# A minibinder on the strands and loops of a MORN repeat protein

The binder covers a largely hydrophobic surface of a MORN repeat protein from Candidatus Cloacimonadota, made up of β-strands, nearby loops and part of a helix near the N-terminus. The target sequence may represent just one domain.

Target: MLFIFIFSLAFGTAFAQNKSEEYLEVKTWKEPKNAVPFKELVLQDSIYLYKDKPFTGIAIERYPNGFLQRAATFVKGKQNGPMLMWYPDGSPQMSANFVNGYLQGRFLGWYNNGSVIYDLMINRGTYAGDNLFDEDASRASSEIEDREGEGPDNDQSQE

Starting binder, 67 residues: MSKKYLVDASFKTKSGKTGTLEFEIPESEVDNEFALYVLAYKRVVKEKGLNPKDVIVSIEVSPSKED

Modelled complex:
């Protein structure tokens, strides 16, 4: 059973987290032995299934060179927790957070050399809680970095 | 007639400088949620002359009442 940890800064006001600390956490992130390939998930009615059951765990994607491209955290078939991405050389590209299928919390992006592209705190709030997009829009995030850096996501489409 | 996202942004720099900015982004200018947040972030950084290395931008987005 995968435990989901919500950092104490998850609710709404923590601007103080060190960018270098987050970069290092992504750079040194260790793939769990029970991670599954993202391609083995099946999306049905906005729920990701693994072997016909709502998936809880970590799904991964790799570049053809074998390095990690993406790691995404799921609880009962919805993204919940961190989503991390790397450039083909293994350097951190992005760290985002999801709650119940939608972006919420810190969203950091880096150039290949480790310089920060963006650092933002996403606050959807329960009162403002209309979904702006389909809950499955997380797969499109890799296209954003390509507009300024490089490295398109080449094996997922869900539109 | 056209749909827009309302953006309420605030920022805080490492030195403690703060500020706010409110603006709209037409729905037609973005294709997904990540693009929306990145565009909003870039608008704030450009408008306020901020350095990405020294700032965190807090962003709240809601649909505008246009219908």

Every structure here is a prediction, and every statement about binding is inferred from those structures, with nothing measured.

At the start, the binder's third strand pairs with the target strand carrying Asp119, Met121 and Asn123. Its first helix lies across target Leu103, Phe107, Tyr118 and Leu120, while binder Tyr5 reaches target Leu132 and Phe133. Each round alters the current lead, initially this starting design, and is judged against it.

## The tail, the helix and the paired strand

Round 1 makes p.Ser64Ala, and predicted binding is essentially unchanged. Neither side chain holds a lasting contact from this spot in the binder's tail, so the hydroxyl seems to matter little. The starting design stays.

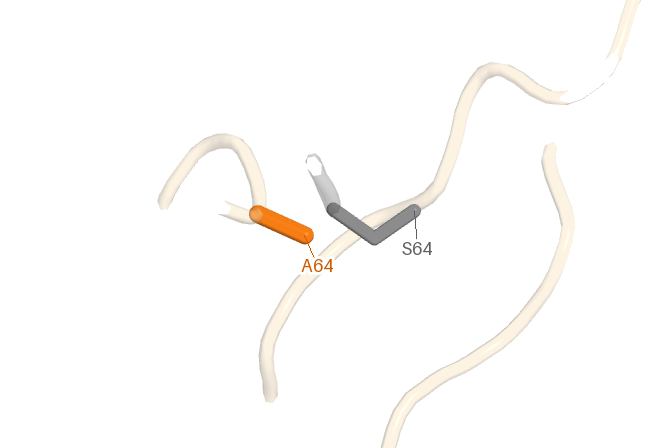
The p.Ser64Ala site, with no target residue near enough to draw; close-ups show old side chains in gray, new ones in orange and target residues in blue. The close-ups each come from a single predicted structure, whose polar contacts are dashed; the text counts only contacts that most of the models share.

Round 2 combines p.Glu27Arg with p.Tyr41Phe, and the pair is predicted to boost binding. In a binder loop, Arg27 donates a hydrogen bond to the backbone of target Leu132, where glutamate had no regular partner. On the helix, Phe41 keeps the tyrosine's contacts with target Tyr118, Asp119 and Leu120, and binder Val57 now meets Leu120 too. The new hydrogen bond could help, as could shedding a hydroxyl beside nonpolar groups, but the two cannot be separated. Both replacements enter the current lead.

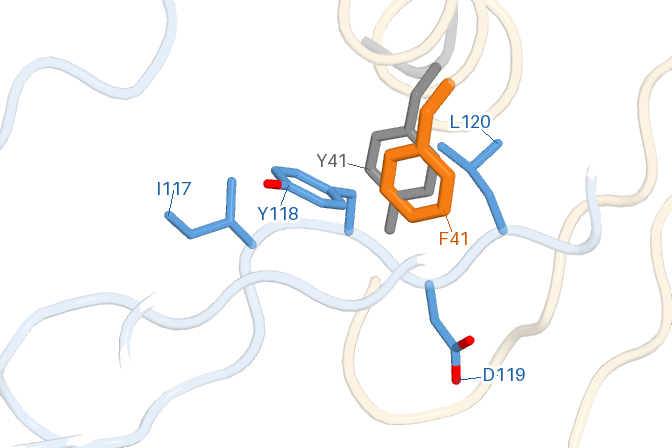
The p.Tyr41Phe replacement with target Ile117, Tyr118, Asp119 and Leu120.

Round 3 introduces p.Ile59Val, giving a design that is more likely to bind, by the model. This third-strand position keeps its backbone hydrogen bonds to target Met121 and Asn123 and its contact with Leu120. The binder settles differently, so that Val59 also touches target Ile122 and binder Pro63 reaches target Leu132. Valine is still β-branched and well suited to a strand, and being one carbon smaller probably lets it fit more snugly. It is carried forward.

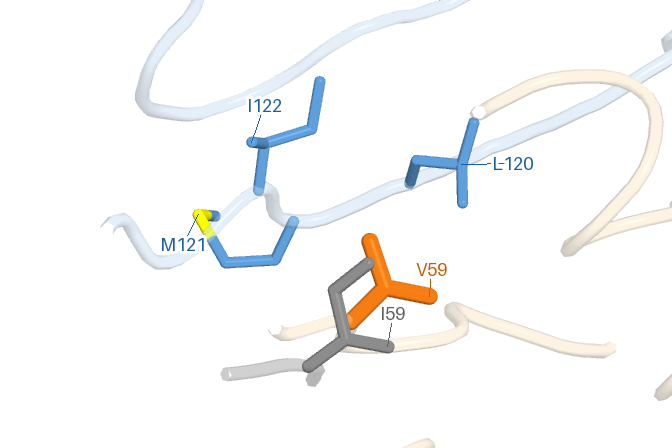
The p.Ile59Val replacement beside target Leu120, Met121 and Ile122.

## Loops and the hydrophobic face

In round 4, p.Lys14Ser makes no real difference to the calculation. Binder Lys14 leans from a loop onto target Phe15, which the shorter serine only grazes. That contact appears dispensable, and the current lead keeps lysine.

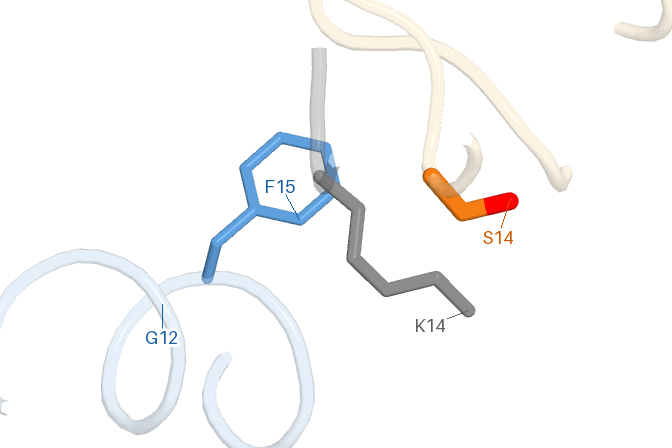
The p.Lys14Ser replacement near target Gly12 and Phe15.

Round 5 tries p.Glu33Asp, which is computed to be about neutral. On the binder's helix, Glu33 lies against target Leu103 and Phe133, whereas aspartate, one methylene shorter, merely brushes target Asp130 as the binder moves. The lost contacts seem to contribute little, and the replacement is not kept.

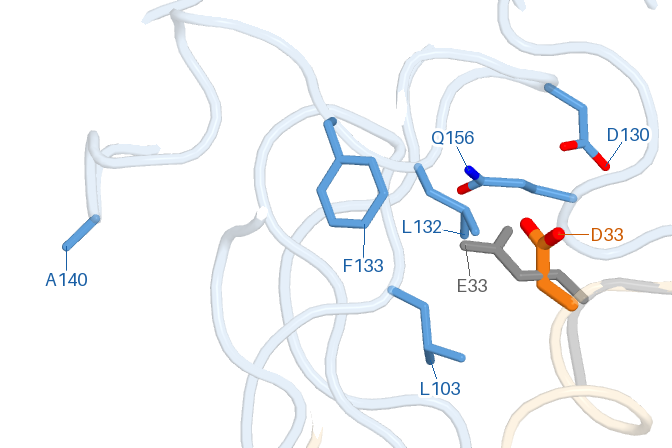
The p.Glu33Asp replacement, with target residues including Leu103, Asp130 and Phe133.

Round 6 pairs p.Asp31His with p.Val59Phe and is strongly disfavored by the calculation. Binder loop position 31 has no stable target contact either way. Phe59 preserves the strand pairing and the contact with target Leu120, but loses Ile122. The binder also moves, parting its Val38 from target Phe107 and its Val57 from Leu120. A ring too bulky for this space is the likelier cause, although His31 may share the blame. Both are dropped.

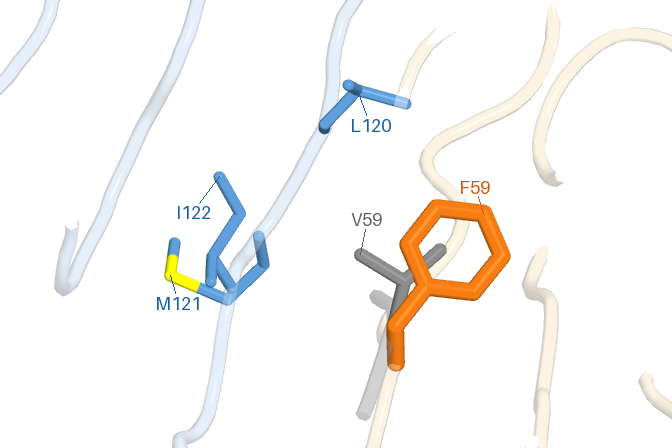
The p.Val59Phe replacement against target Leu120, Met121 and Ile122.

With p.Phe34His, round 7 is predicted to diminish binding. Phe34 projects from the binder's helix into a hydrophobic cluster of target Met83, Met94, Phe98, Leu103 and Phe107. Histidine retains only Phe107 from that group and picks up target Ile144, while binder Val38 loses Phe107 and binder Glu60 loses target Gly125. A smaller, polar ring is presumably a poor match for such an oily patch, and Phe34 stays.

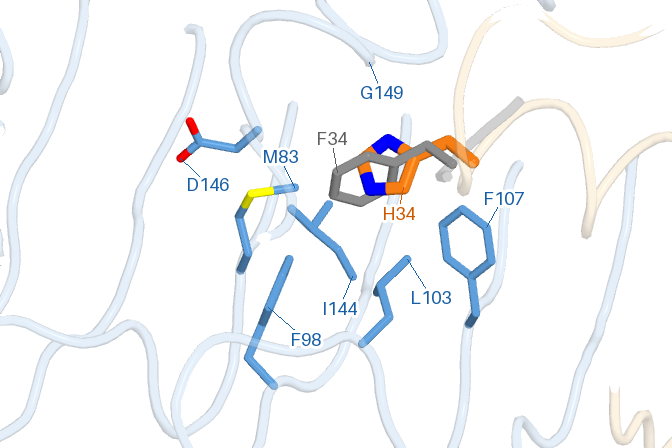
The p.Phe34His replacement among target residues including Met83, Phe98, Leu103, Phe107 and Ile144.

## Along the third strand and its neighbors

Round 8 brings p.Lys53Leu and p.Glu60Gln, together computed to be unfavorable. In the loop before the third strand, Leu53 rests on target Val116, which lysine only skimmed. Within the strand, Gln60 touches target Asn123 in place of Gly125. The binder shifts, and its Lys14 and Pro63 lose target Phe15 and Leu132, respectively. Those losses may outweigh the new hydrophobic contact, but neither replacement can be singled out, and neither is kept.

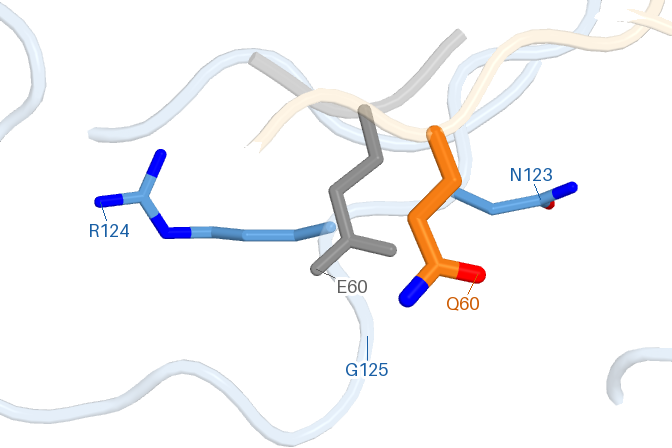
The p.Glu60Gln replacement beside target Asn123, Arg124 and Gly125.

Round 9, p.Lys12Arg, leaves the design about as likely to bind, by the model. From the binder's first strand, lysine hardly reaches target Phe15, and arginine has no consistent partner. Binder Glu60 and Val61 slip away from target Gly125 and Leu132 at no evident cost. This charge-preserving swap at the margin is not adopted.

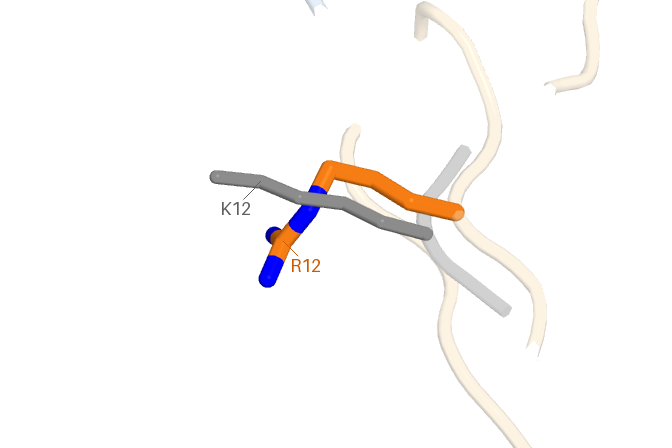
The p.Lys12Arg site, with no target residue close enough to be drawn.

In round 10, p.Pro52Tyr and p.Val61Thr are predicted to diminish binding sharply. Binder Tyr52 keeps the proline's contact with target Val116 and adds Ile117. Thr61 forms a backbone hydrogen bond with target Gly125 but gives up the valine's contact with Leu132, and binder Glu60 gains target Asn123. The added contacts do not explain so large a drop. Losing a loop-stiffening proline or a nonpolar partner for Leu132 might, and the pair is discarded.

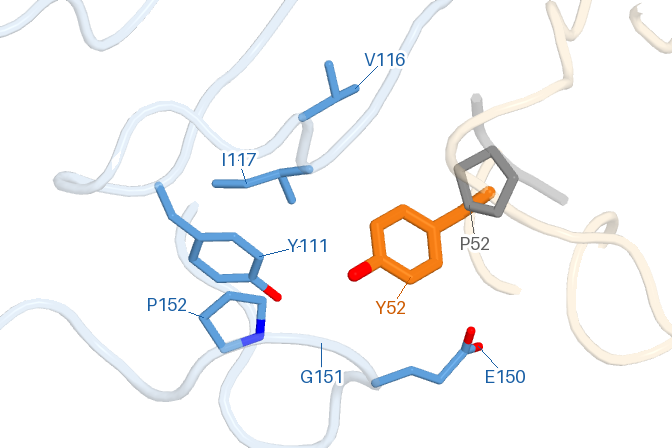
The p.Pro52Tyr replacement, with target residues including Tyr111, Val116 and Ile117.

Round 11 makes p.Val57Ile, which the calculation disfavors. The backbone hydrogen bonds from this binder position to target Asp119 and Met121 survive. Yet the larger side chain loses contact with target Leu120, and binder Pro63 comes off target Leu132. This suggests a close fit in which one extra carbon nudges the strand out of place, so Val57 remains.

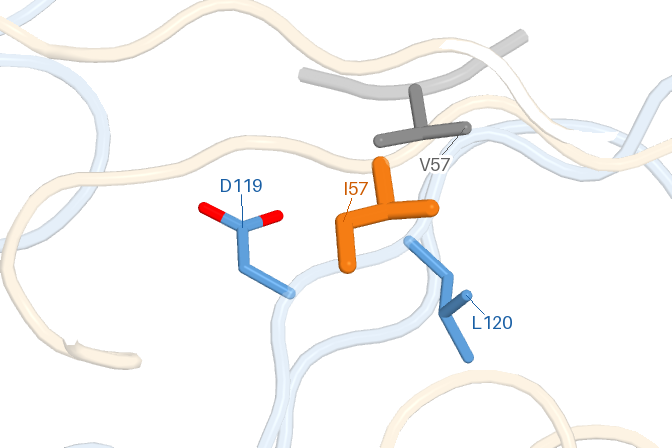
The p.Val57Ile replacement next to target Asp119 and Leu120.

Round 12 joins p.Tyr5Ala to p.Val57Trp, and the design is far less likely to bind, by the model. No reliable placement of the binder emerges, so there are no new contacts to read. Alanine removes the first-strand ring that met target Leu132 and Phe133, while tryptophan puts great bulk beside target Leu120, where even isoleucine fared worse. Either could be responsible, and both are rejected.

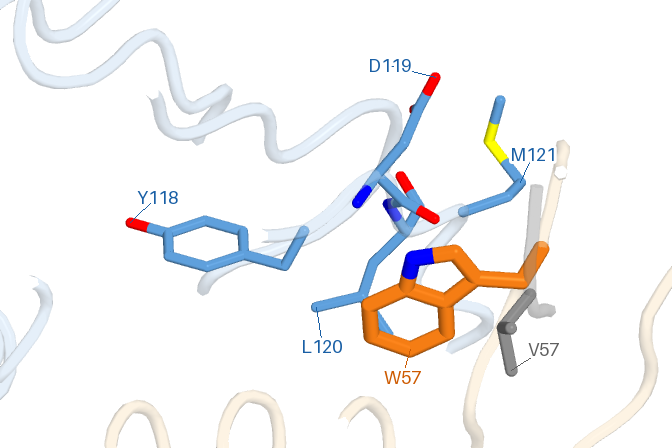
The p.Val57Trp replacement, with the variant laid onto the earlier design's pose beside target Tyr118, Asp119, Leu120 and Met121.

## Around target Phe15 and Asp119

Round 13 combines p.Lys12Phe and p.Ile56Ser, which are computed to be very unfavorable. Binder Phe12 finds target Phe11. On the third strand, Ser56 still touches target Phe15 and Asp119, as isoleucine did, and adds a hydrogen bond to Asp119, while binder Lys14 loses Phe15. Serine offers less nonpolar surface and a weaker preference for strands, which could be costly, but Phe12 may also draw the binder askew. The current lead stands.

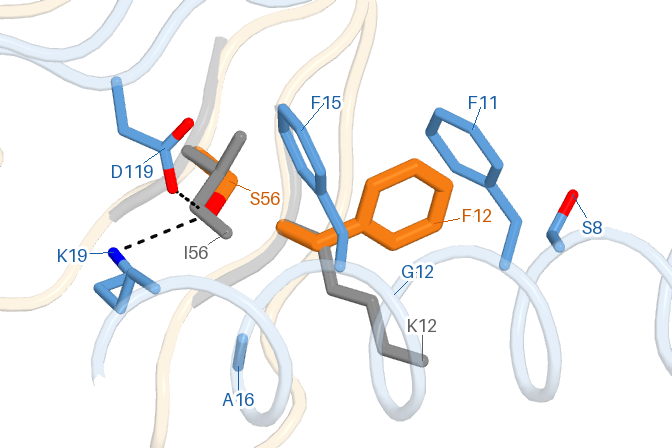
The p.Ile56Ser and p.Lys12Phe replacements, with the old binder laid onto the new pose near target Phe11, Phe15 and Asp119.

In round 14, p.Phe41Met is heavily disfavored by the calculation. From the binder's helix, methionine still reaches target Tyr118 and Leu120 but no longer Asp119, and the binder shifts. Both tyrosine and phenylalanine span that whole stretch, so a flat, rigid ring seems to supply something a flexible hydrophobic chain cannot. Phe41 is retained.

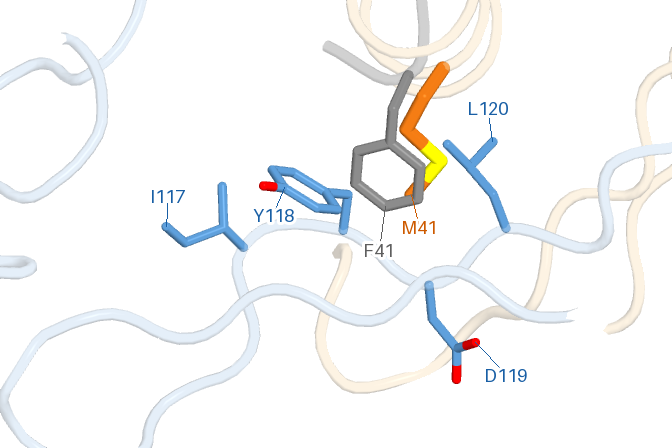
The p.Phe41Met replacement against target Ile117, Tyr118, Asp119 and Leu120.

Round 15 applies p.Lys12Met and p.Ile56Val, and the result is less likely to bind, by the model. Binder Val56 maintains the contacts with target Phe15 and Asp119. Met12 engages target Phe11, as Phe12 did, and binder Tyr5 loses target Leu132. Reaching toward Phe11 may disturb the seating elsewhere, though this round cannot apportion the loss. Neither replacement goes forward.

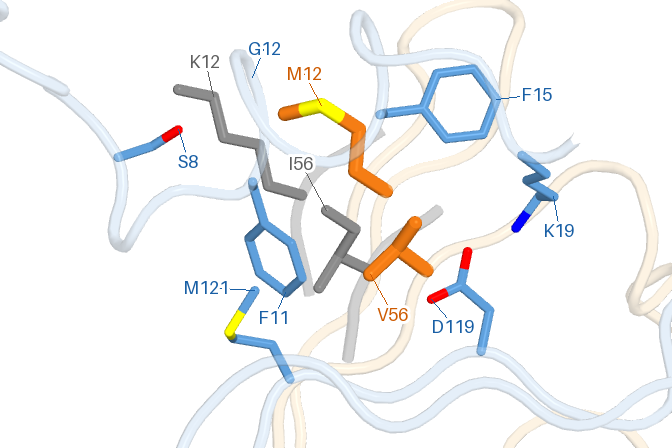
The p.Ile56Val and p.Lys12Met replacements, with target residues including Phe11, Phe15 and Asp119.

Round 16 tests p.Val55Glu, which is predicted to diminish binding greatly. Val55 opens the binder's third strand, with a backbone hydrogen bond to target Lys19, and the glutamate variant cannot be placed on the target with any certainty. A backbone contact alone does not explain this. Possibly a charged side chain with less strand preference unsettles the binder's own fold. Valine stays.

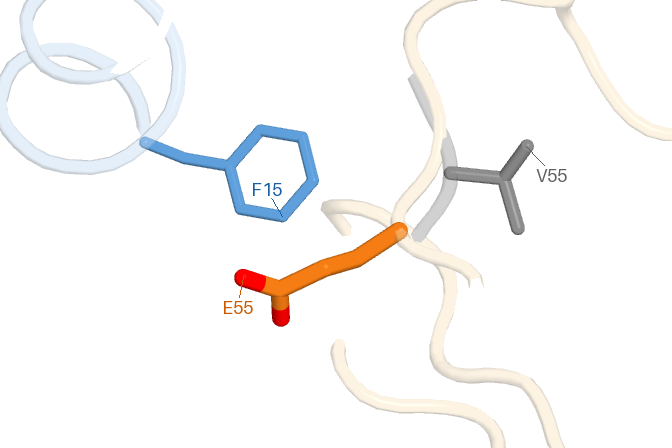
The p.Val55Glu replacement near target Phe15, with the variant laid onto the earlier design's pose.

For round 17, p.Ile56Thr and p.Val59His are computed to be highly unfavorable. Again there is no trustworthy arrangement of the complex. Both replacements make the binder's paired strand more polar, one where it met target Phe15 and Asp119 and the other where it met Leu120 and Ile122. The result fits the earlier setbacks involving Ser56 and Phe59 without isolating either position, and both are set aside.

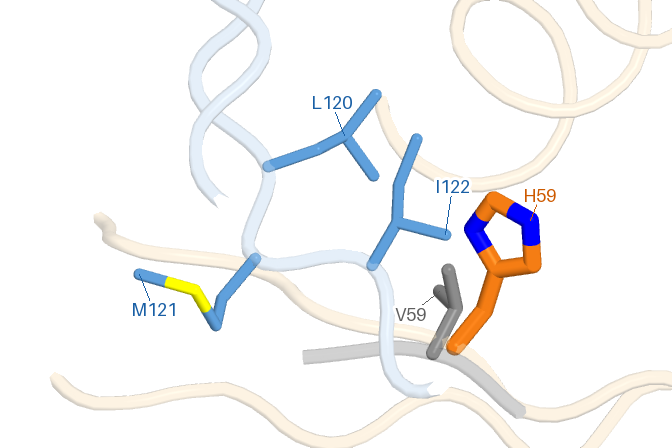
The p.Val59His replacement, with the variant laid onto the earlier design's pose beside target Leu120, Met121 and Ile122.

Round 18 couples p.Pro26Met with p.Ile56Val, and predicted binding holds roughly level. Position 26, on the binder's second strand, stays clear of the target. Val56 keeps target Asp119 but loses Phe15, while binder Arg27 and Val30 gain target Phe133. Valine thus looks tolerable at 56, which casts suspicion on Met12 in round 15, unless Met26 is compensating here. The current lead is unchanged.

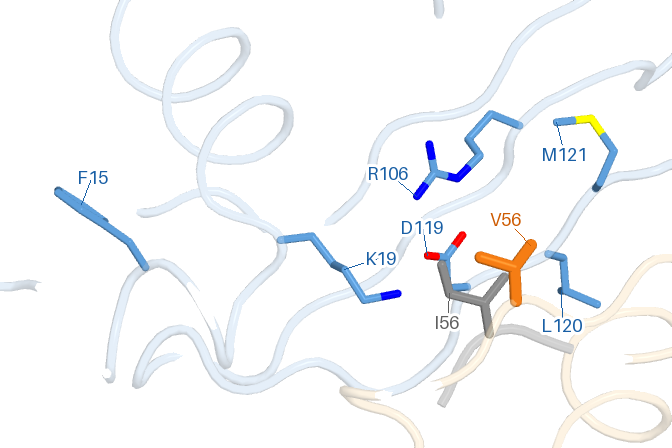
The p.Ile56Val replacement, with target residues including Phe15, Lys19 and Asp119.

## The C-terminal end of the third strand

Round 19 makes p.Glu60His and p.Pro63Glu, a pair neither favored nor disfavored to any real degree by the calculation. Binder His60 adds target Asn123 to the existing Gly125 contact. Glu63 leaves target Leu132 to lie against Tyr127 and hydrogen-bond with the backbone of Thr126 and Ala128, helped perhaps by having the amide hydrogen that proline lacks. Binder Tyr5 and Glu33 also engage Tyr127, but Tyr5 loses target Leu132 and Glu33 loses Leu103 and Phe133. Gains and losses appear to cancel, and the pair is not adopted.

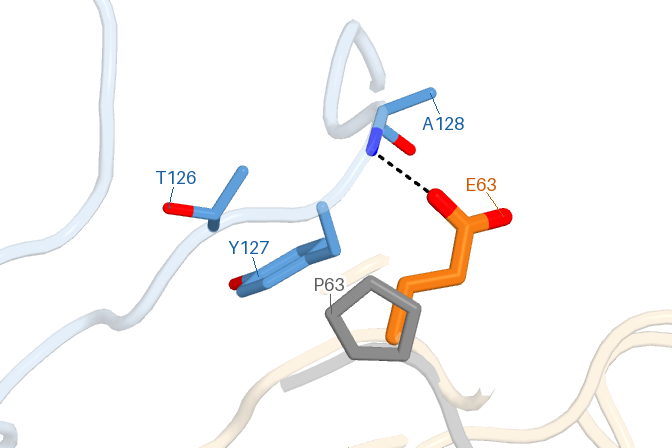
The p.Pro63Glu replacement, with the old binder laid onto the new pose beside target Thr126, Tyr127 and Ala128.

## What this surface asks of a binder

The best design overall is that of round 3, carrying p.Glu27Arg, p.Tyr41Phe and p.Ile59Val. It is far more likely to bind than the starting design, by the model, and its interface is predicted with confidence. The Arg27 hydrogen bond seen in round 2 is not among its established contacts.

Final binder: MSKKYLVDASFKTKSGKTGTLEFEIPRSEVDNEFALYVLAFKRVVKEKGLNPKDVIVSVEVSPSKED

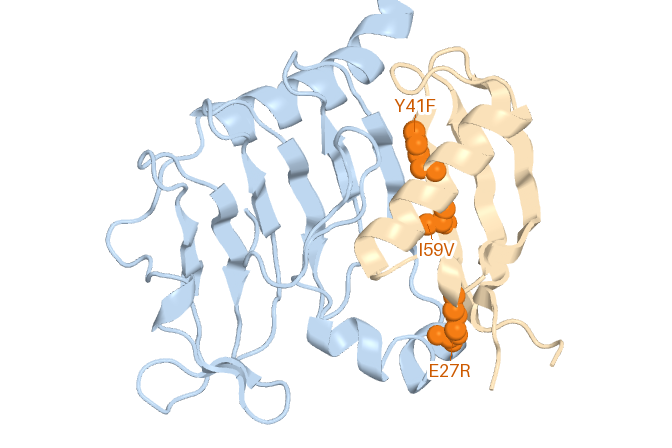
The whole final complex, with the target in pale blue, the binder in pale orange and side chains that differ from the start as orange spheres.

The predictions favor a binder strand paired with target Asp119, Met121 and Asn123, with compact, β-branched, nonpolar side chains facing Leu120 and Ile122. Valine does best among the residues tried at binder positions 57 and 59, and even isoleucine appears too large. They also favor valine over glutamate at binder position 55 and, less certainly, isoleucine or valine at 56.

On the binder's helix, the predictions favor aromatic rings: Phe34 in the cluster around target Phe98 and Phe107, and Phe41 across target Tyr118, Asp119 and Leu120. Binder Tyr5, Pro52 and Val61 seem prudent to keep, though each was changed only alongside another residue. Conservative or small replacements at binder positions 12, 14, 33 and 64 make little computed difference.

The calculations argue against bulky or polar side chains on the hydrophobic stretch of the paired strand, histidine in the oily cluster, and a flexible chain in place of the ring at binder position 41. Extra contacts around the rim are no guarantee of a predicted gain, especially when the binder has to move to make them.